The binder covers a largely nonpolar surface of an outer membrane protein from Deinococcus, where several helices meet a β-strand with an exposed backbone edge. All structures and binding effects described here are computed predictions, and none has been measured.

Target sequence: MKATKILPLAVIGALAFGTLAPQAQNTAQKMAYVDVQAVVKAHPQFGALDTLNKQAEAALKPTRDSITTIQNKGQNATAAERQQYDQLVKTYQTNAKTWEDRINAQNKPILESVNAAVATAAKAQGVTMVLDKNIAATSQLVIYADPSLDLTSAVTAQIKK

Starting minibinder, 63 residues: SPKDILYKILKAFKKFLEKYKRKLKRKVMGEDDSDESLSDIFMEMLVAMVQLRNTEEAMAKLS

Predicted starting complex, target first:
Amino acid sequence: MKATKILPLAVIGALAFGTLAPQAQNTAQKMAYVDVQAVVKAHPQFGALDTLNKQAEAALKPTRDSITTIQNKGQNATAAERQQYDQLVKTYQTNAKTWEDRINAQNKPILESVNAAVATAAKAQGVTMVLDKNIAATSQLVIYADPSLDLTSAVTAQIKK
Amino acid sequence: SPKDILYKILKAFKKFLEKYKRKLKRKVMGEDDSDESLSDIFMEMLVAMVQLRNTEEAMAKLS
Repeated sequence: MKATKILPLAVIGALAFGTLAPQAQNTAQKMAYVDVQAVVKAHPQFGALDTLNKQAEAALKPTRDSITTIQNKGQNATAAERQQYDQLVKTYQTNAKTWEDRINAQNKPILESVNAAVATAAKAQGVTMVLDKNIAATSQLVIYADPSLDLTSAVTAQIKK
Repeated sequence: SPKDILYKILKAFKKFLEKYKRKLKRKVMGEDDSDESLSDIFMEMLVAMVQLRNTEEAMAKLS
């Protein structure tokens, strides 16, 4: 079995073994699904994150375009253009790192809020493990999607409090 | 064992996150002409980080 298929089967296997295996925690493993992208997009702070991502793309675009223009010349690039390329790459990497740090700082409170909301919704339903709905669907893990195992709406409601 | 299964899941998601980091780097350097925006790539990385955190927490509960 290929490694990508092992990931879905491993999650299914964990659920099956929750009733058969002696566990440090009591017994049955119950899995649920959350569409994490949908939850993140519904988060009250997402608008600010989305704006920041768009600002980063706009700020980095001119330097990226200049780099790409020289790259496309290949062997036809002049010595001056090759020197400028090296400078542009260094400038771009520095600026991209600064933007990445700003985006990650904005991501952190959203990640913490989403993780807390997932934990709350999972506890309310006796769920011990949560998997992203889109990853589960892509991996063919969820052949029998039970709507009662989809916690997206509950998590979304929780993050809006 | 359930612990071994979760460990394999954890490794797979770490690998998935590294894939998106590499995809971001290629997009930044103009080596990727896909229609995917930087905003989309950052969203995919954010989803992977949430999944990784939840898998690590589930694994810790089994230890």

The binder has two helices. Its second makes most of the starting contacts, with Phe42, Met43, Leu46, Val47 and Val50 lying against the target helices and Gln51 hydrogen-bonding to the backbone of target Val130 and Asp132. Every substitution is in the binder, and each design is compared with its parent, the best design up to that point.

Design 1 changes Lys61 to Ser and Ser63 to Ile, with no expected effect on affinity. Neither C-terminal position holds a steady target contact before or after. The binder shifts and its Met29 reaches target Tyr92, but the parent is retained.

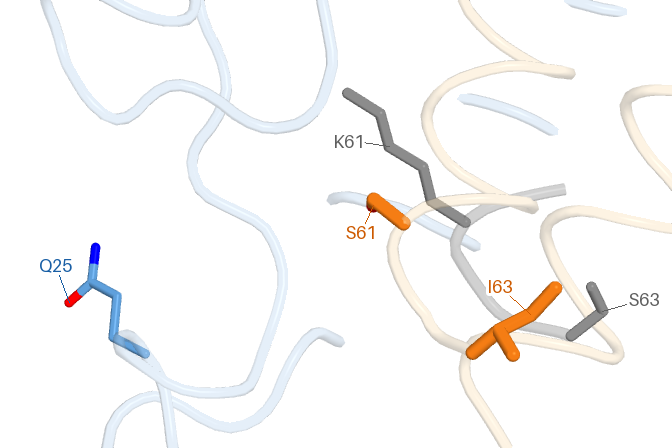
Lys61 to Ser and Ser63 to Ile near target Gln25, with old side chains gray, new ones orange and target residues blue. Here and below, any dashes link polar atoms that lie close in one sampled model; a bond that most other predictions lack is treated as absent in the text.

In design 2, Pro2 to Ala and Arg53 to Gln are expected to make little difference. Ala2 meets target Gln29, while Gln53 preserves the contact with target Asn115 and adds a hydrogen bond to it. That bond may merely replace one to water. Neither substitution is kept.

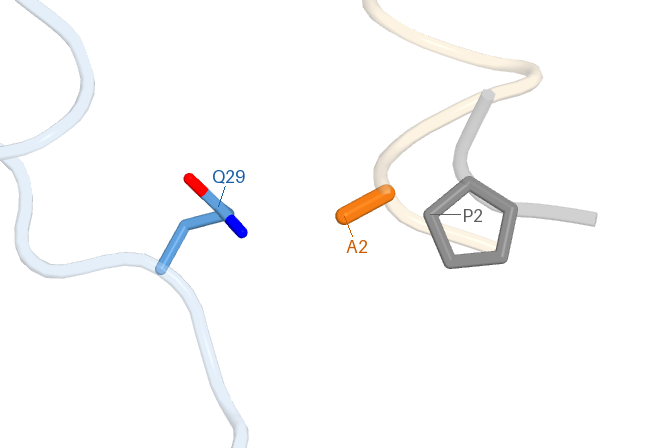
Pro2 to Ala beside target Gln29, with the old binder superimposed on the new pose.

Ile5 to Lys and Leu62 to Ile, in design 3, leave predicted affinity about the same and are set aside. Position 5 has no lasting contact with either side chain, and position 62 only grazes target Gln29, so there is apparently little to disturb.

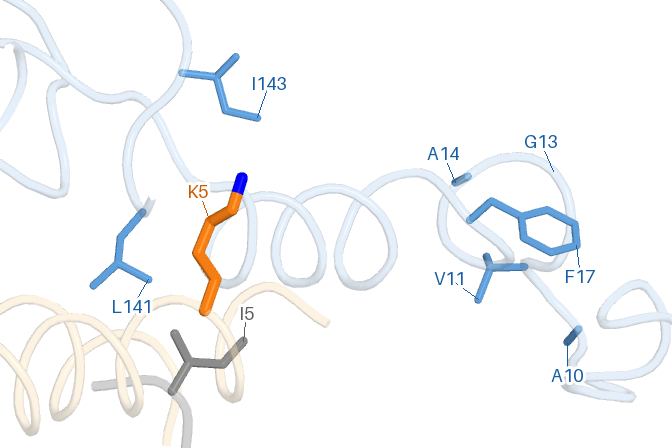
Ile5 to Lys, shown with target Val11, Ala14, Phe17, Leu141 and Ile143.

Design 4 combines Leu46 to Phe with Val47 to Ile and is expected to reduce affinity. In the parent, Leu46 rests on target Asn107 and Leu111, and Val47 on target Val36, Gln37 and Asp132. The variant cannot be placed reliably. Both replacements are larger, so crowding is plausible, although either could be responsible.

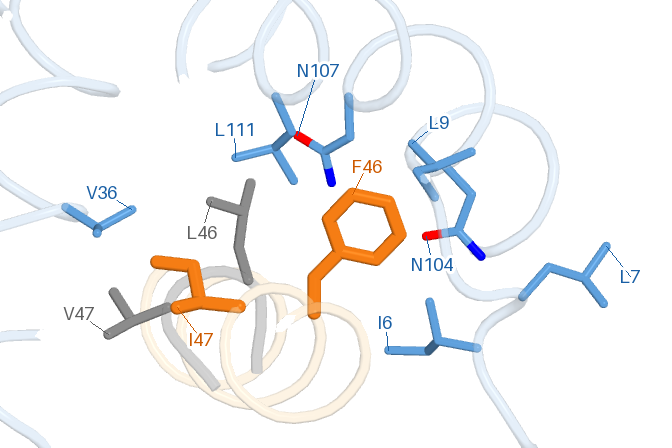
Leu46 to Phe and Val47 to Ile among target Leu7, Val36, Asn107 and Leu111.

Val50 to Ala and Ala58 to Glu are together expected to hurt in design 5. The parent's Val50 sits against target Val36, while Ala58 just brushes target Thr128. No dependable bound arrangement emerges for the variant, and the cost could reflect lost nonpolar packing, the new charge, or both.

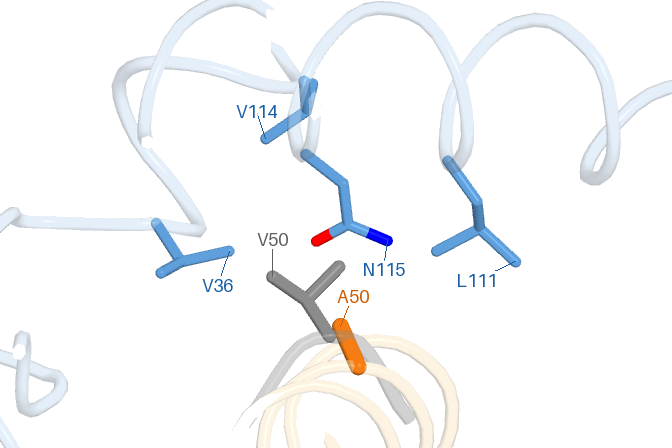
Val50 to Ala near target Val36, Leu111, Val114 and Asn115, with the variant superimposed on the earlier pose.

Design 6 changes Pro2 to Ala and Ile9 to Trp, and is expected to enhance affinity greatly. Whereas Ile9 touches target Val11, Trp9 spreads across target Ala14, Leu15, Phe17, Met129 and Leu131 and hydrogen-bonds to the Ala14 backbone. An indole suits such a patch, offering a broad nonpolar face and a hydrogen-bond donor. Elsewhere, binder Lys27 and Asn54 gain hydrogen bonds to target Tyr92 and Val130, respectively. Ala2 makes no steady contact, so Trp9 is the likelier contributor, though the pair is not separated here. This design becomes the parent.

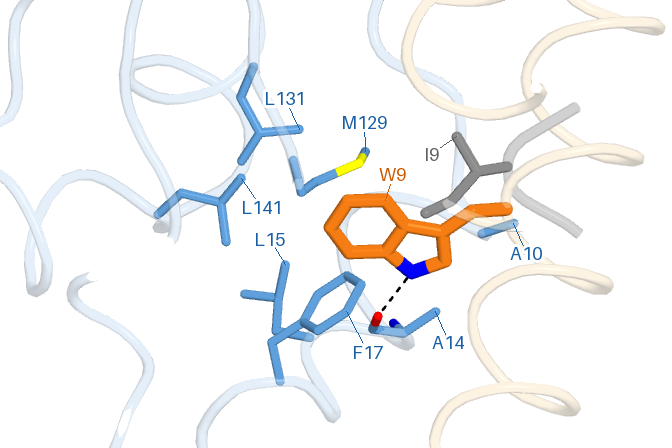
Ile9 to Trp among target Ala14, Leu15, Phe17, Met129 and Leu131.

With Ala2 to Leu and Ile5 to Phe, design 7 is expected to reduce affinity sharply. Both positions acquire contacts, Leu2 with target Gln29 and Phe5 with target Met31, Leu131 and Leu141. However, the binder moves, losing the Lys27 backbone bond to target Tyr92 and the Val28 contacts with target Ala96 and Glu100. New packing at one end of the helix may come at the expense of the other.

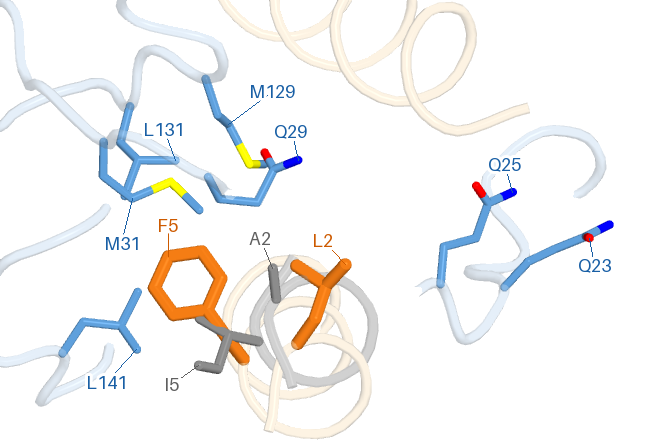
Ala2 to Leu and Ile5 to Phe near target Gln29, Met31, Leu131 and Leu141, with the old binder superimposed on the new pose.

Design 8 takes Gln51 to Glu and Arg53 to Phe, a pairing expected to hurt badly. Its bound geometry is uncertain. In the parent, Gln51 bonds to the backbone of target Val130 and Asp132, and Arg53 lies against target Asn115. A charged glutamate cannot donate hydrogen bonds to backbone carbonyls, which may explain the loss, but Phe53 could also contribute.

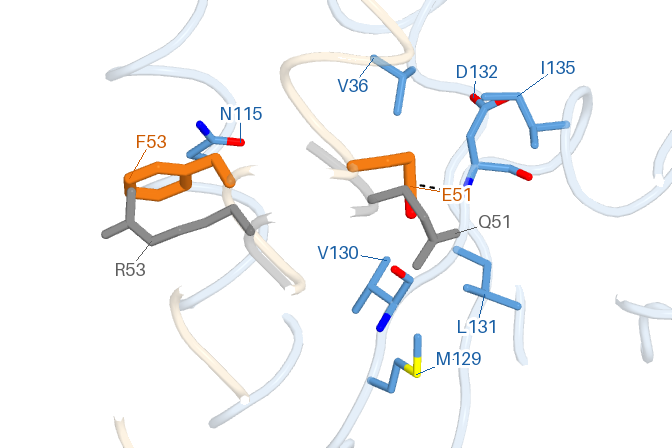
Gln51 to Glu and Arg53 to Phe near target Asn115, Val130, Leu131 and Asp132.

Trp9 to Lys, alone in design 9, is expected to weaken binding severely. The binder no longer settles into a credible position. A flexible, charged side chain is probably a poor substitute for the indole against target Leu15, Phe17, Met129 and Leu131.

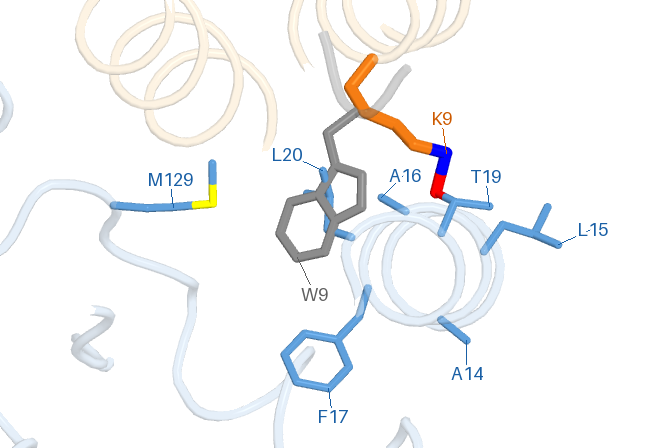
Trp9 to Lys beside target Ala14, Leu15, Phe17 and Met129.

In design 10, Met43 to Ile is expected to reduce affinity substantially. Met43 contacts target Gln37, Val40 and Lys41, whereas Ile43 keeps only Gln37 of these and adds target Phe46. The binder shifts, and its Val28 leaves target Ala96 and Glu100. The site seems to need methionine's unbranched reach as well as its nonpolar character.

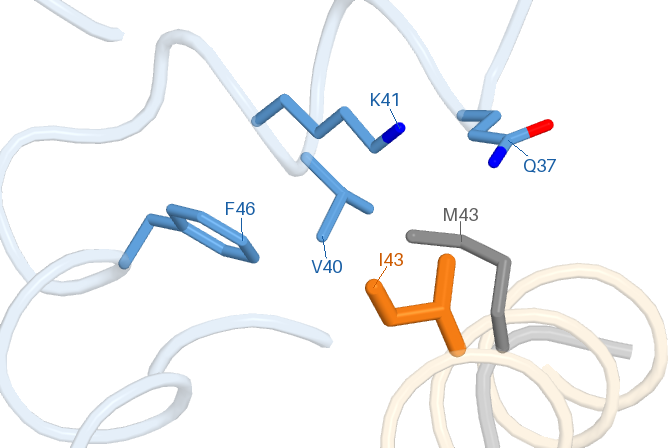
Met43 to Ile among target Gln37, Val40, Lys41 and Phe46.

Design 11, Phe42 to Ile, is expected neither to help nor to hurt, and is not kept. Both side chains lie against target Ile103, while contacts elsewhere are exchanged. The aromatic ring appears dispensable here.

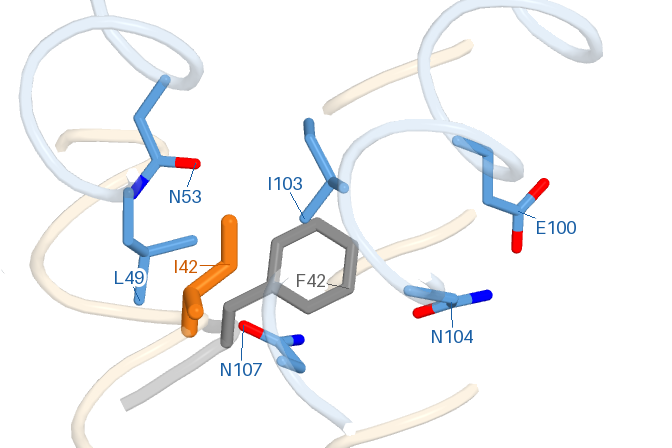
Phe42 to Ile near target Leu49, Asn53, Glu100 and Ile103.

Lys27 to Gln and Glu57 to Tyr give design 12 a large expected loss of affinity. The parent's Lys27 bonds to target Tyr92 through its backbone, which glutamine could also do, and Glu57 scarcely reaches target Ala119. The variant has no reliable pose, and these contacts do not explain the result.

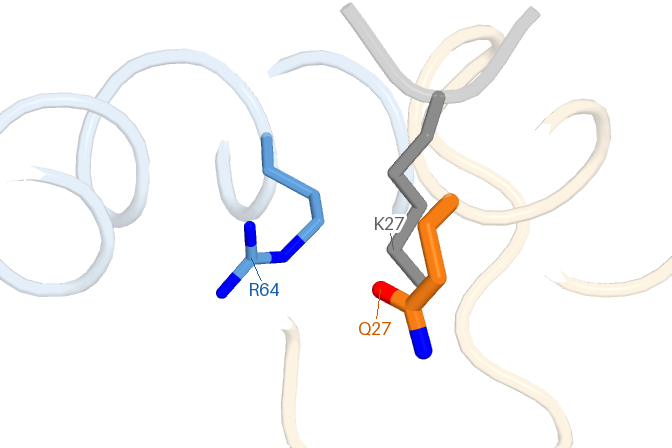
Lys27 to Gln, shown with target Arg64.

Design 13 changes Tyr20 to Phe and is predicted to be neutral. Without the hydroxyl, contact with target Ile6 becomes marginal, while the binder shifts and its Phe13 meets target Leu141. These changes may offset each other, and design 6 remains the parent.

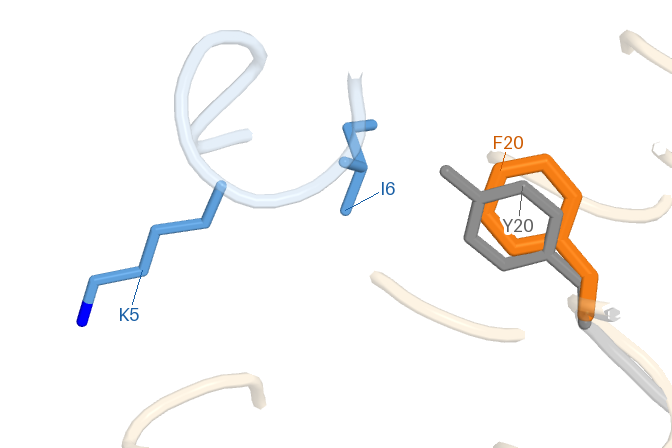
Tyr20 to Phe beside target Lys5 and Ile6.

In design 14, Ile5 to Glu and Asn54 to Ile are expected to help. Position 54 gives up a hydrogen bond to the backbone of target Val130 and now packs against target Val118 and Met129 as well as Val130, a nonpolar cluster that should suit isoleucine. Position 5 still lacks a steady contact, and glutamate may be more comfortable in solvent. As the pose adjusts, binder Ala12, Phe13 and Phe16 gain contacts with target Leu141, Leu131 and Ile135, respectively. The benefit cannot be assigned to one substitution, and both pass into the new parent.

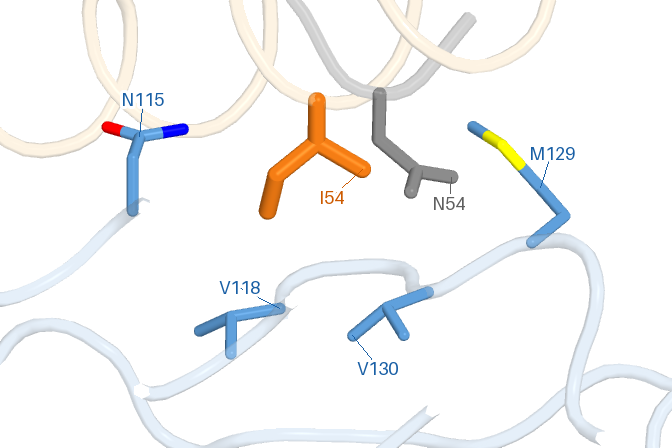
Asn54 to Ile among target Asn115, Val118, Met129 and Val130.

Leu52 to Ile, in design 15, has no appreciable predicted effect and is dropped. Neither isomer makes steady contact with the target, which probably accounts for the tolerance.

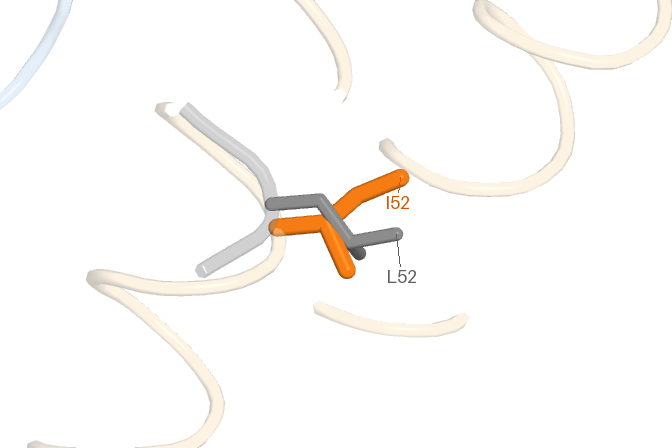
Leu52 to Ile, with no target residue near enough to be drawn.

Design 16 pairs Phe42 to Thr with Gln51 to Asn, and expected affinity holds level. Thr42 trades packing against target Asn53, Glu100 and Ile103 for a hydrogen bond to Asn53. The shorter Asn51 bonds to target Asp132 but no longer to Val130. The binder shifts and its Leu24 picks up target Ile103, perhaps in compensation. The parent is unchanged.

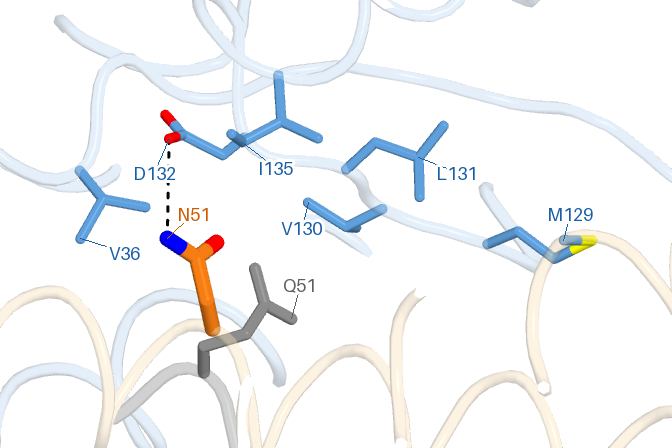
Gln51 to Asn near target Val130, Leu131, Asp132 and Ile135.

For design 17, Leu6 to Ile, predicted binding is much the same. Leu6 contacts target Met129, whereas Ile6 only skims target Gln29, suggesting that the original contact contributes little. Leucine is retained.

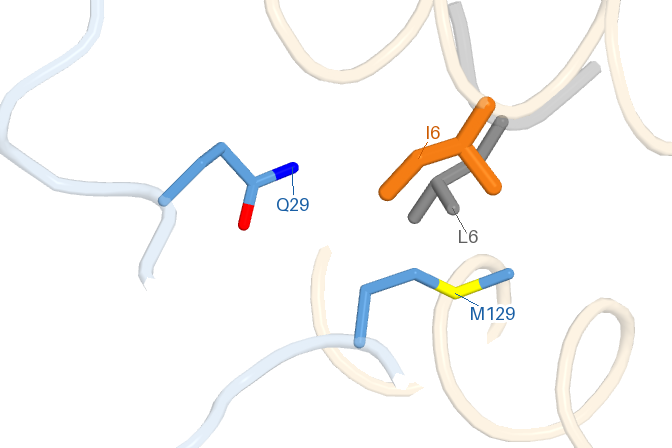
Leu6 to Ile beside target Gln29 and Met129.

Design 18 changes Val28 to Ala and is expected to enhance affinity. Val28 packs against target Tyr92, Gln93 and Ala96, while Ala28 instead makes a backbone hydrogen bond to Tyr92. Binder Lys25 gains a salt bridge with target Glu100, and binder Leu10 replaces Leu6 and Trp9 against target Met129. The smaller, helix-favoring residue may let this end of the helix seat better. The backbone bond alone is an unlikely explanation, since Val28 also forms it in designs 10, 11, 15 and 16. This design becomes the parent.

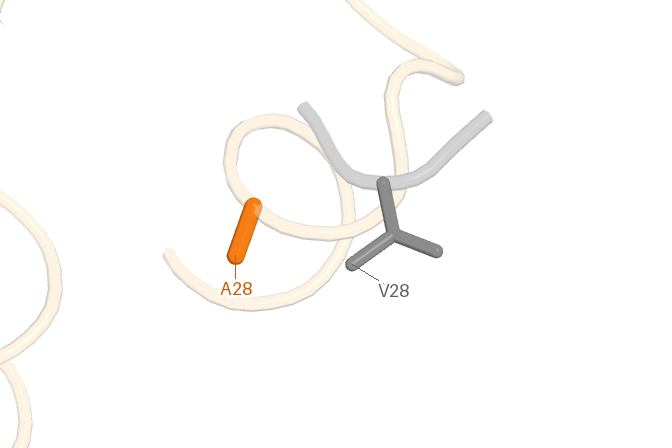
Val28 to Ala, with the old binder superimposed on the new pose and no target residue near enough to be drawn.

Ala12 to Arg and Leu46 to Ile, in design 19, are expected to hurt considerably. Ala12 rests on target Leu141, but Arg12 makes only glancing contact with target Ile12. Ile46 keeps the contacts with target Val40 and Asn107, yet the binder shifts and loses its Lys25 salt bridge and Leu10 packing. A bulky charge at a nonpolar contact, a β-branched residue within the helix, or both could be responsible.

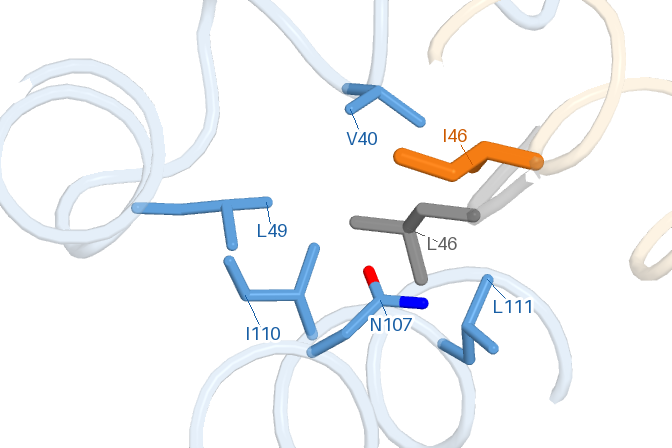
Leu46 to Ile among target Val40, Leu49, Asn107, Ile110 and Leu111.

Design 18 is the best overall, with a confidently modelled interface and much better predicted binding than the start. It carries Pro2 to Ala, Ile5 to Glu, Ile9 to Trp, Val28 to Ala and Asn54 to Ile.

Final sequence: SAKDELYKWLKAFKKFLEKYKRKLKRKAMGEDDSDESLSDIFMEMLVAMVQLRITEEAMAKLS

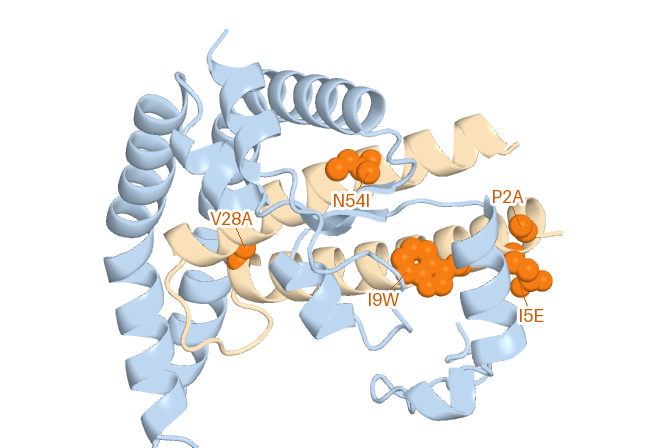
The whole final complex, with the target pale blue, the binder pale orange and side chains that differ from the start as orange spheres.

The predictions favor a binder that engages this target with both helices. On the first, they favor tryptophan at position 9, which in the final model lies against target Met31 and Leu131 and bonds to the Val142 backbone. Beside it, the binder's small Ala12 and aromatic Phe13 cover target Leu141. At the far end of that helix, alanine is preferred to valine at position 28, accompanied by a salt bridge from binder Lys25 to target Glu100.

On the second helix, the favored face has methionine at 43, leucine at 46, valines at 47 and 50, and isoleucine at 54, running from target Val36 and Val40 to Val118 and Met129. An amide at binder position 51 suits the strand edge around target Asp132. Position 42 accepts smaller side chains, and positions 6, 20, 52 and 61 to 63 tolerate the changes tried.

The predictions most clearly disfavor lysine at 9 and isoleucine at 43. With less certainty, because the substitutions come in pairs, they also argue against added bulk at 46 and 47, large nonpolar residues at 2 and 5, alanine at 50, glutamate at 51, arginine at 12, and glutamine at 27 with tyrosine at 57. Extra local contacts alone do not ensure better predicted binding, and their value appears to depend on how the rest of the binder sits.